# Designing a minibinder for a Bacteriovorax HPt domain protein

The binder covers a mostly helical surface on an HPt domain-containing protein from unclassified Bacteriovorax, where nonpolar side chains lie among charged and polar ones. The binder has 63 residues, forming two helices joined by a loop.

Target sequence: MSANEMTDVFVDEVKLIKVELSGYLTEMMKTKIDHVDRSFFEKFGQAVDRIYGTAATMGYSEIADYCKAIKDVTYMASRSDNMQGHKKVIRMMIECIQNLEEMCSWIYKPKEITLHKNKLIAEVRRAERLNKQEFYSVDKKSCA

Starting binder: MSEEAKKLLAELRKKLNEAFQEAIDFFDKNMGDDGDDDDDWERLREFFAKARSLYEAIEAVEQ

Nothing here is measured: all structures and outcomes are computed predictions. Each candidate adds mutations to the working design, the best binder so far, and is judged against it.

## The two helices and their loop

Q: Suppose N17R and F20S enter the binder's first helix. What happens to binding?

A: It is predicted to weaken greatly. R17 loses asparagine's hydrogen bonds to target Q98 and E102. S20 gains a hydrogen bond to Q98 but gives up the ring's contact with target I97. Either loss could be responsible.

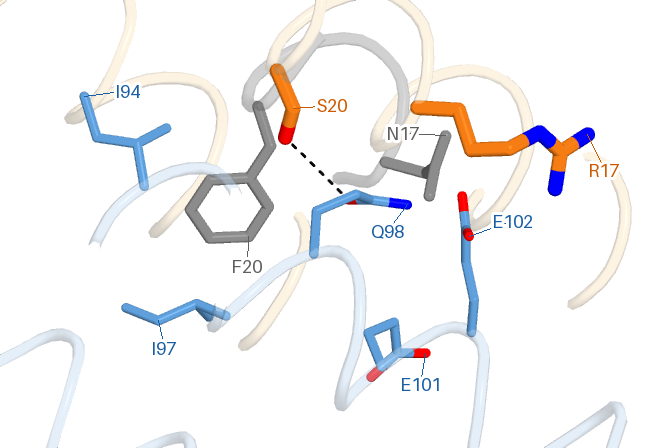
F20S and N17R near target I97, Q98 and E102, with old side chains gray, new ones orange and target residues blue. In every panel, a dashed line is a polar contact in that particular model; only those that persist from model to model count as bonds in the text.

Q: True or false: L44Q with R45A, in the second helix, costs some binding.

A: True, the predicted loss is large. Both original residues rest against target M29, and the variant cannot be placed reliably. Less nonpolar cover for that methionine is a plausible cause.

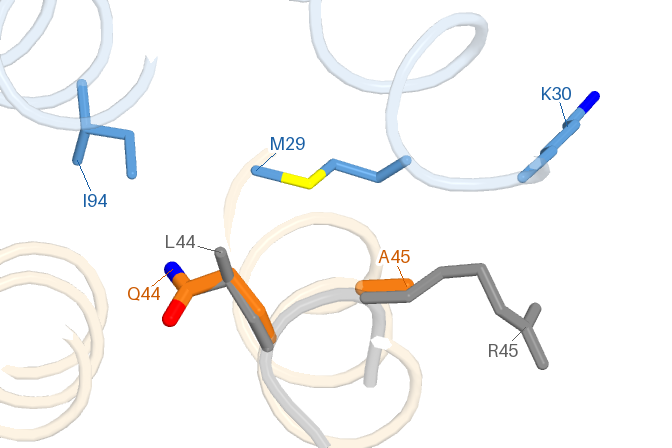
R45A and L44Q near target M29, K30 and I94.

Q: If the binder carries D33N in its loop and D38E in its second helix, does binding strengthen?

A: No, it is expected to stay about the same. Salt bridges to target K88 and K32 disappear, while binder R45 gains a hydrogen bond to the backbone of target T31. Those bridges seem dispensable or replaceable.

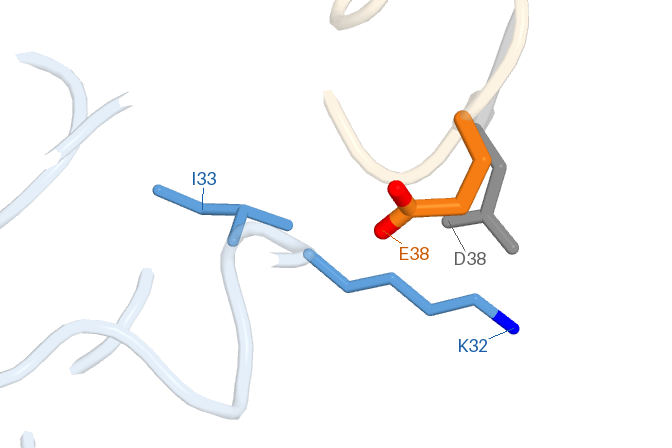
D38E beside target K32 and I33.

Q: Does F27I with L44F, one in each helix, hurt the binder's grip?

A: Yes, modelled binding falls sharply. I27 keeps target R91 but loses K87, while F44 reaches target I94 as well as M29. The binder shifts, perhaps to accommodate the ring, and loses polar links to target E102 and K88.

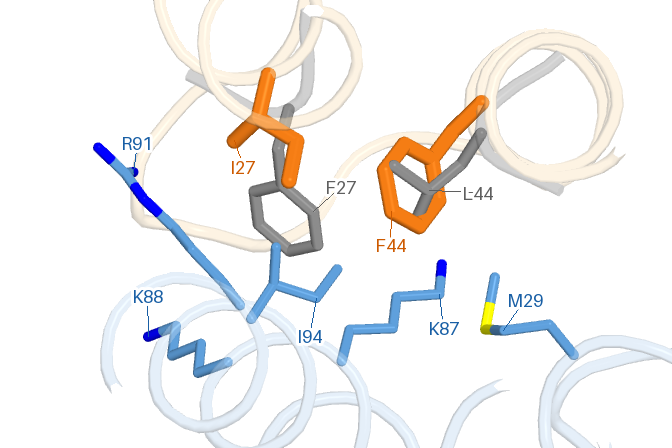
L44F and F27I among target M29, K87, R91 and I94.

Q: Which tag fits R45Q with F48I, both in the second helix: better, worse or tie?

A: Better, by prediction, and both join the working design. Q45 stays against target M29 and adds a hydrogen bond to its backbone. I48 keeps target L25 and M29, trading polar S22 and T26 for I94, a natural partner for a hydrocarbon side chain. Either mutation could supply the gain.

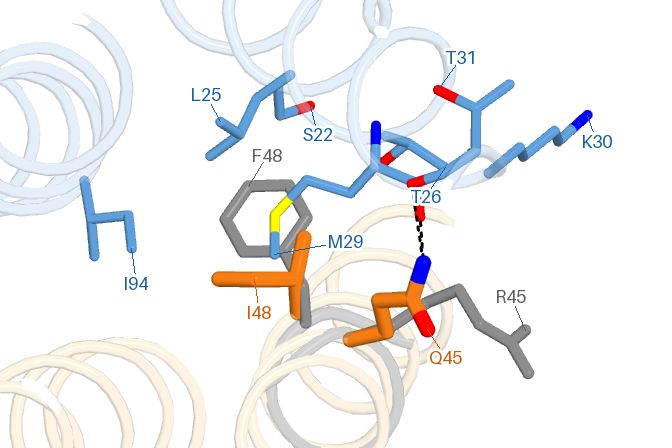
F48I and R45Q near target L25, M29 and I94.

## Polar contacts and the patch around target I94

Q: Does D28W with Y55W bind less well than the working design?

A: Yes, far less well in the prediction, with no dependable placement. Binder D28, in the first helix, pairs with target R91, while Y55, in the second, hydrogen-bonds to target E101. Tryptophan removes the charge of one and the hydroxyl of the other, and may crowd either site.

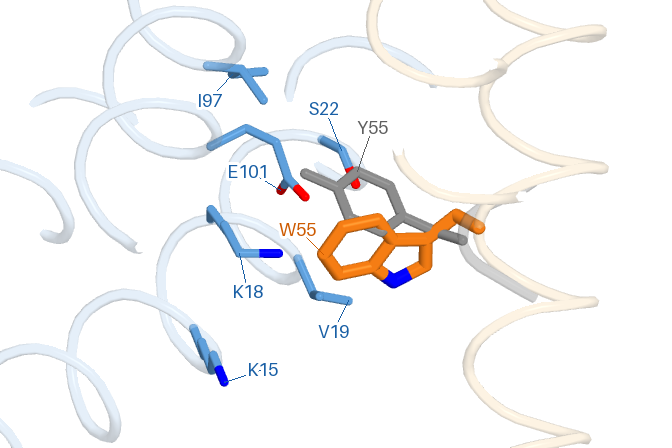
Y55W, overlaid on the earlier design's pose, near target K18, V19 and E101.

Q: Suppose the binder takes on N17Q and Q45E. What happens?

A: Binding probably weakens greatly, and no trustworthy arrangement emerges. A longer side chain may misplace binder N17's hydrogen bond to target E102. Charged glutamate, unlike glutamine, cannot donate one to the backbone of target M29.

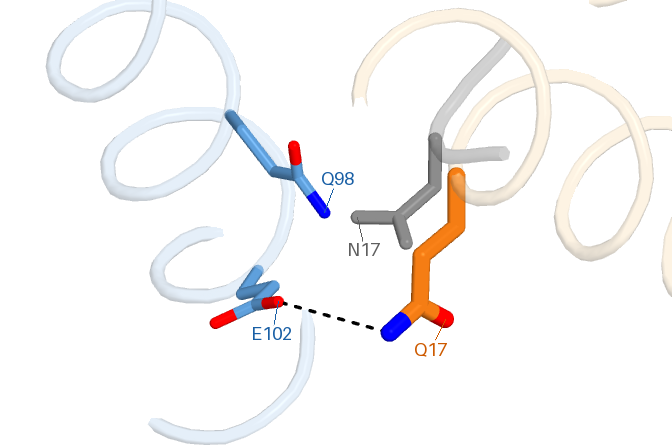
N17Q beside target Q98 and E102.

Q: True or false: Q21I with D28N, in the first helix, sacrifices binding.

A: True, the computed loss is large and the binder's position uncertain. Isoleucine cannot reproduce glutamine's hydrogen bond to target Q98, and neutral asparagine cannot form a salt bridge with target R91.

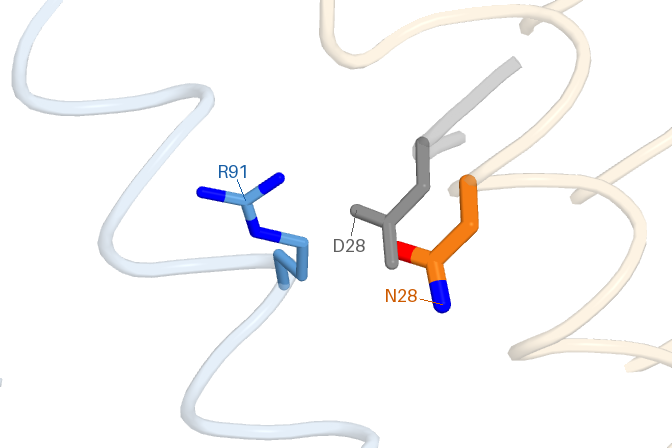
D28N beside target R91.

Q: If the second helix carries L44K and E59Q, does binding get stronger?

A: No, it is predicted to be much weaker, without a reliable pose. Binder L44 now lies against target M29 and I94, whereas E59 only grazes target V19. A charge on that nonpolar patch is the likelier problem.

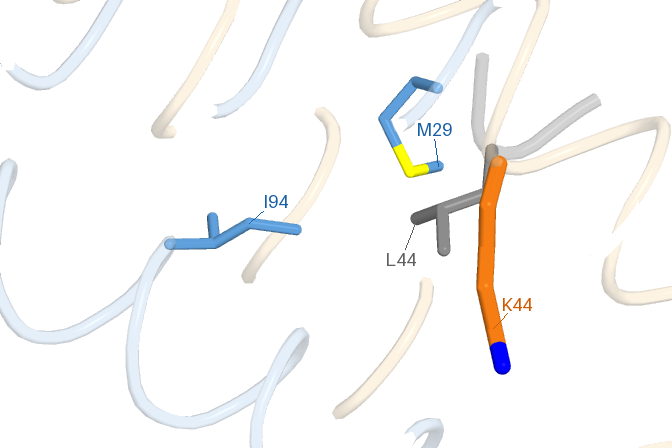
L44K near target M29 and I94.

Q: Does D33G with L44E loosen the grip?

A: Yes, severely in the model, which finds no convincing placement. Glycine removes the loop's salt bridge to target K88, but that loss is tolerated in the D33N candidate. Suspicion falls on glutamate, which is costly to bury against target M29 and I94.

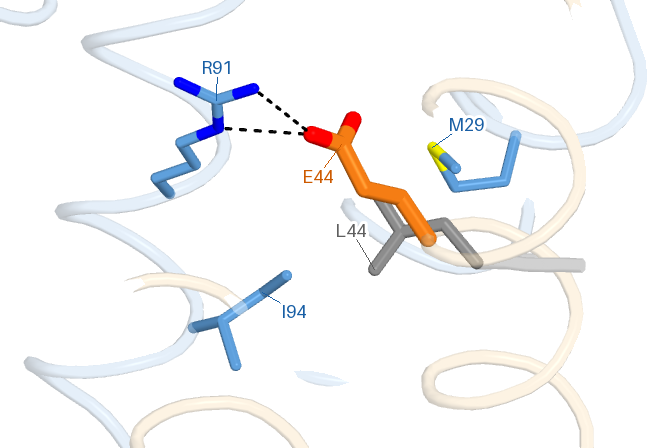
L44E near target M29, R91 and I94.

## Along target Q98 and E101, and out to K87

Q: Better, worse or tie: how should Q21N with I24N, in the first helix, be tagged?

A: Worse, by a wide predicted margin, with the pose unresolved. The shorter N21 may fall short of target Q98, and N24 puts a polar group where isoleucine nestles against target I94 and E95.

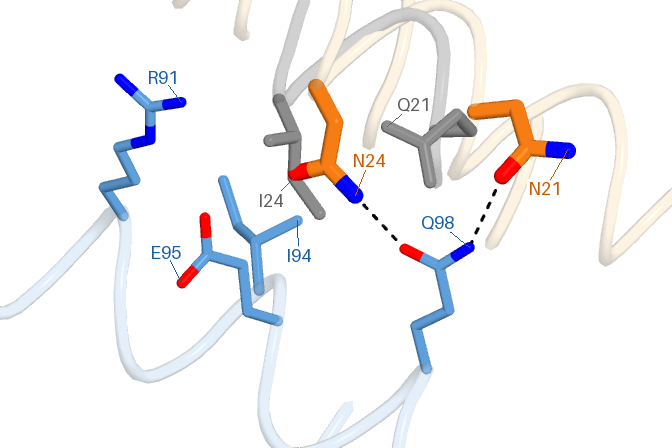
I24N and Q21N near target I94, E95 and Q98.

Q: Does N17M with R52L bind less well than the working design?

A: Yes, predicted binding drops. M17 keeps the backbone hydrogen bond with target Q98 but loses the bond to E102. In the second helix, L52 touches target S22 and T26 but lacks arginine's hydrogen bonds to S22 and the V19 backbone. Added packing apparently fails to repay the polar losses.

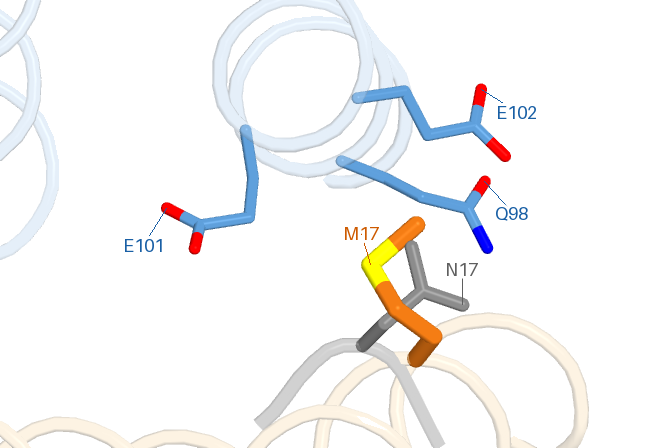
N17M beside target Q98, E101 and E102.

Q: Suppose R13K and L16N go into the first helix. What follows?

A: Binding is expected to weaken. Both retreat from target E101: K13 loses arginine's salt bridge, and N16 only brushes the residue that leucine leans on. K13 also sits near a like charge, target K15 instead of K18.

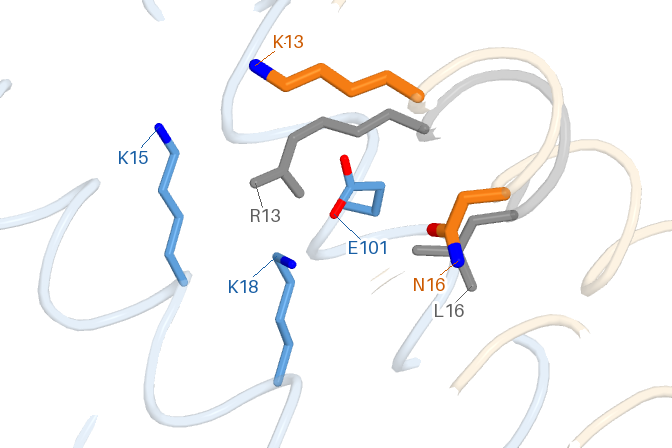
R13K and L16N near target K15, K18 and E101.

Q: True or false: R13E with D36N costs binding.

A: True, computed binding declines. E13 escapes repulsion from target K18 but loses the E101 bridge and finds no lasting partner. In the loop, N36 still touches target K87 without a salt bridge. A new backbone hydrogen bond from binder G35 to K87 seems insufficient compensation.

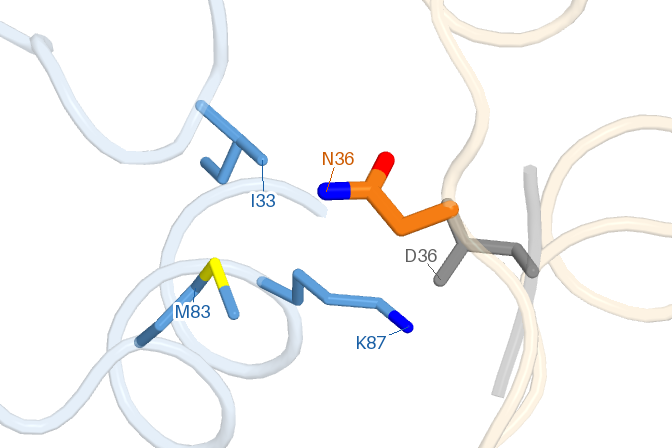
D36N near target I33, M83 and K87.

Q: With F20M and D36S, does the binder hold more strongly?

A: No, its modelled hold is far weaker. M20 retains target I94, I97 and Q98, S36 exchanges the salt bridge to target K87 for a hydrogen bond, and binder A23 loses touch with I94. These modest changes do not explain so large a drop.

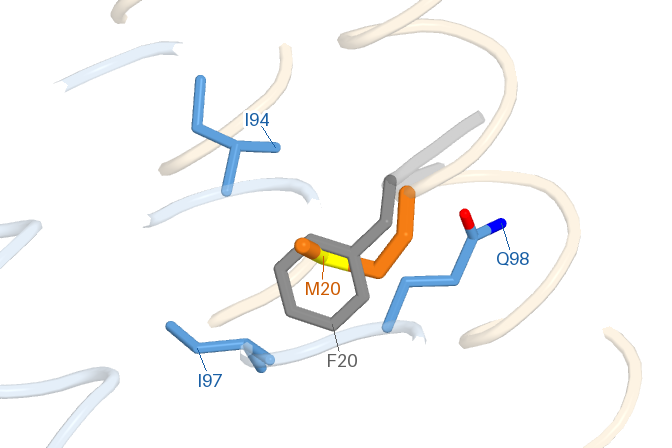
F20M against target I94, I97 and Q98.

## The target's V19 to I33 stretch and the binder's loop

Q: Does D36N with Y55I hurt the grip?

A: Yes, weaker binding is predicted. The bridge to target K87 goes again. I55 keeps only target V19, losing tyrosine's contacts with K18, S22 and I97 and its hydrogen bond to E101. Isoleucine is probably too short to span this site.

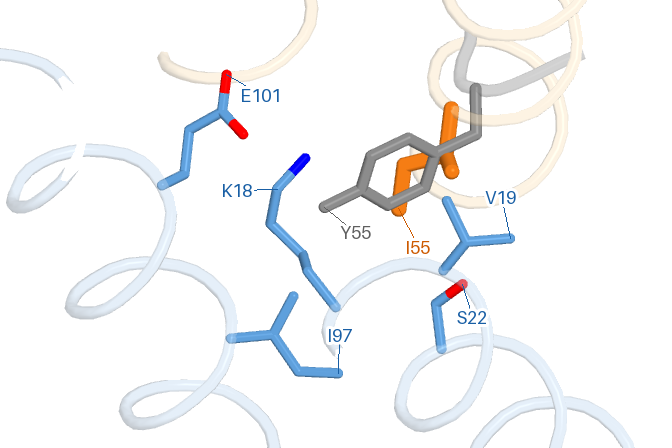
Y55I near target K18, V19, S22, I97 and E101.

Q: Is F20I with W41S better, worse or a tie?

A: Much worse, as computed, with no credible pose. In the second helix, W41 covers target M29, K32, I33 and I90 and hydrogen-bonds to the T31 backbone. Serine cannot fill that space, though losing the binder's F20 ring may also matter.

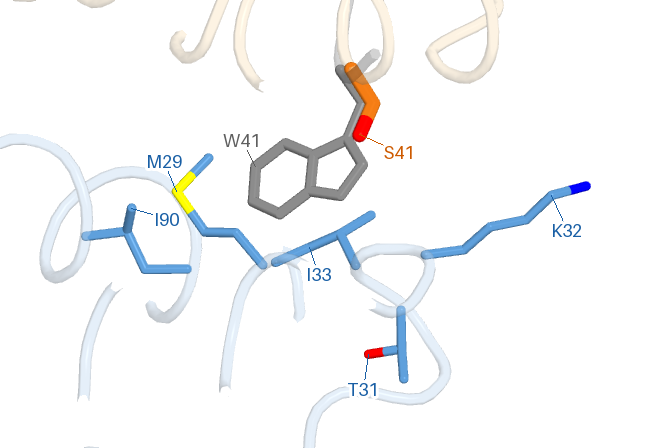
W41S, overlaid on the earlier design's pose, near target M29, T31, K32, I33 and I90.

Q: Does F47L with I48H, in the second helix, bind less well than the working design?

A: No, it is predicted to bind better, and both mutations are kept. H48 retains target L25 and M29 and swaps I94 for T26, a mixed surface that may suit a polar ring. Binder position 47 has no consistent target contact before or after, so the contacts leave the source of the gain unclear.

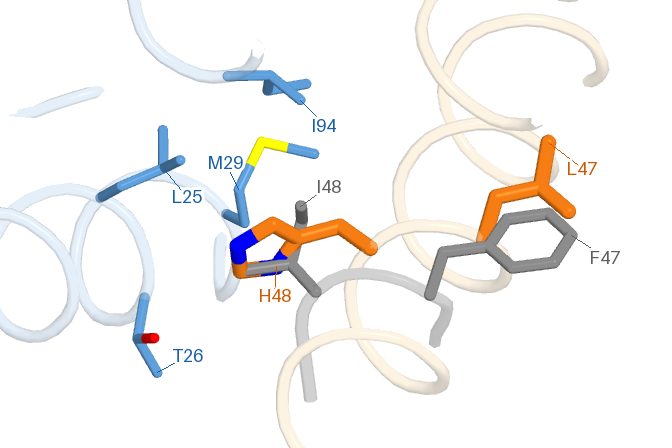
I48H and F47L with target L25, T26, M29 and I94.

Q: Suppose M31V enters the loop and E56I the second helix. What happens to binding?

A: It is expected to fall steeply. Binder residue 31 merely skims target Q84 before and K87 after, and residue 56 has no stable target partner either way. Binder N17 loses its backbone hydrogen bond with target Q98, but other bonds appear, so the contacts offer little explanation.

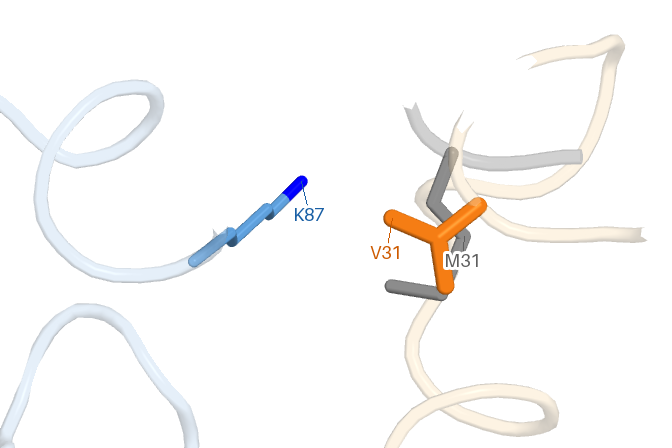
M31V near target K87.

## The whole interface

The best design carries R45Q, F47L and F48H, the last reached by way of isoleucine. Its predicted binding is far better than the starting binder's, and its interface is modelled with confidence.

Final binder: MSEEAKKLLAELRKKLNEAFQEAIDFFDKNMGDDGDDDDDWERLQELHAKARSLYEAIEAVEQ

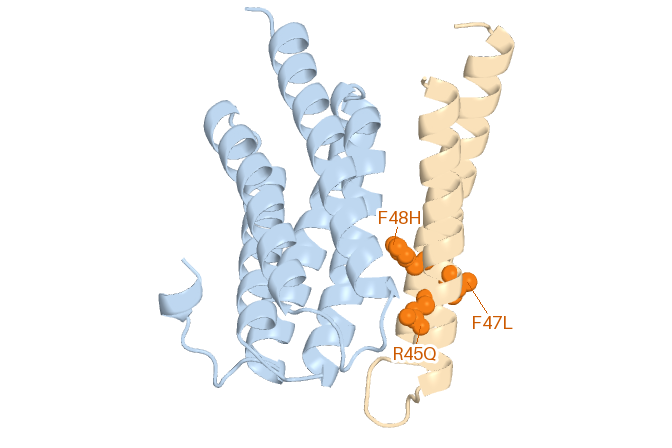
The final complex, with the target pale blue, the binder pale orange and side chains that differ from the start as orange spheres.

Because mutations come in pairs, each position's preferences are inferences. In the binder's first helix, the predictions favor nonpolar F20, I24 and F27 along the target helix from K87 to Q98. Around them, they favor amides at 17 and 21 for target E102 and Q98, R13 and L16 for target E101, and D28 for target R91. In the loop, the charge of D36, facing target K87, appears more valuable than that of D33.

In the second helix, they favor surrounding target M29 with bulky W41, aliphatic L44, a hydrogen-bond donor such as Q45, and a residue smaller than phenylalanine at 48. Binder R52 and Y55 supply reach and hydrogen bonds near target V19 and S22.

The predictions argue against polar, charged or aromatic replacements for binder L44, against giving up the rings at 20, 27, 41 and 55, and against trading the hydrogen bonds at 17, 21 and 52 for nonpolar contact alone.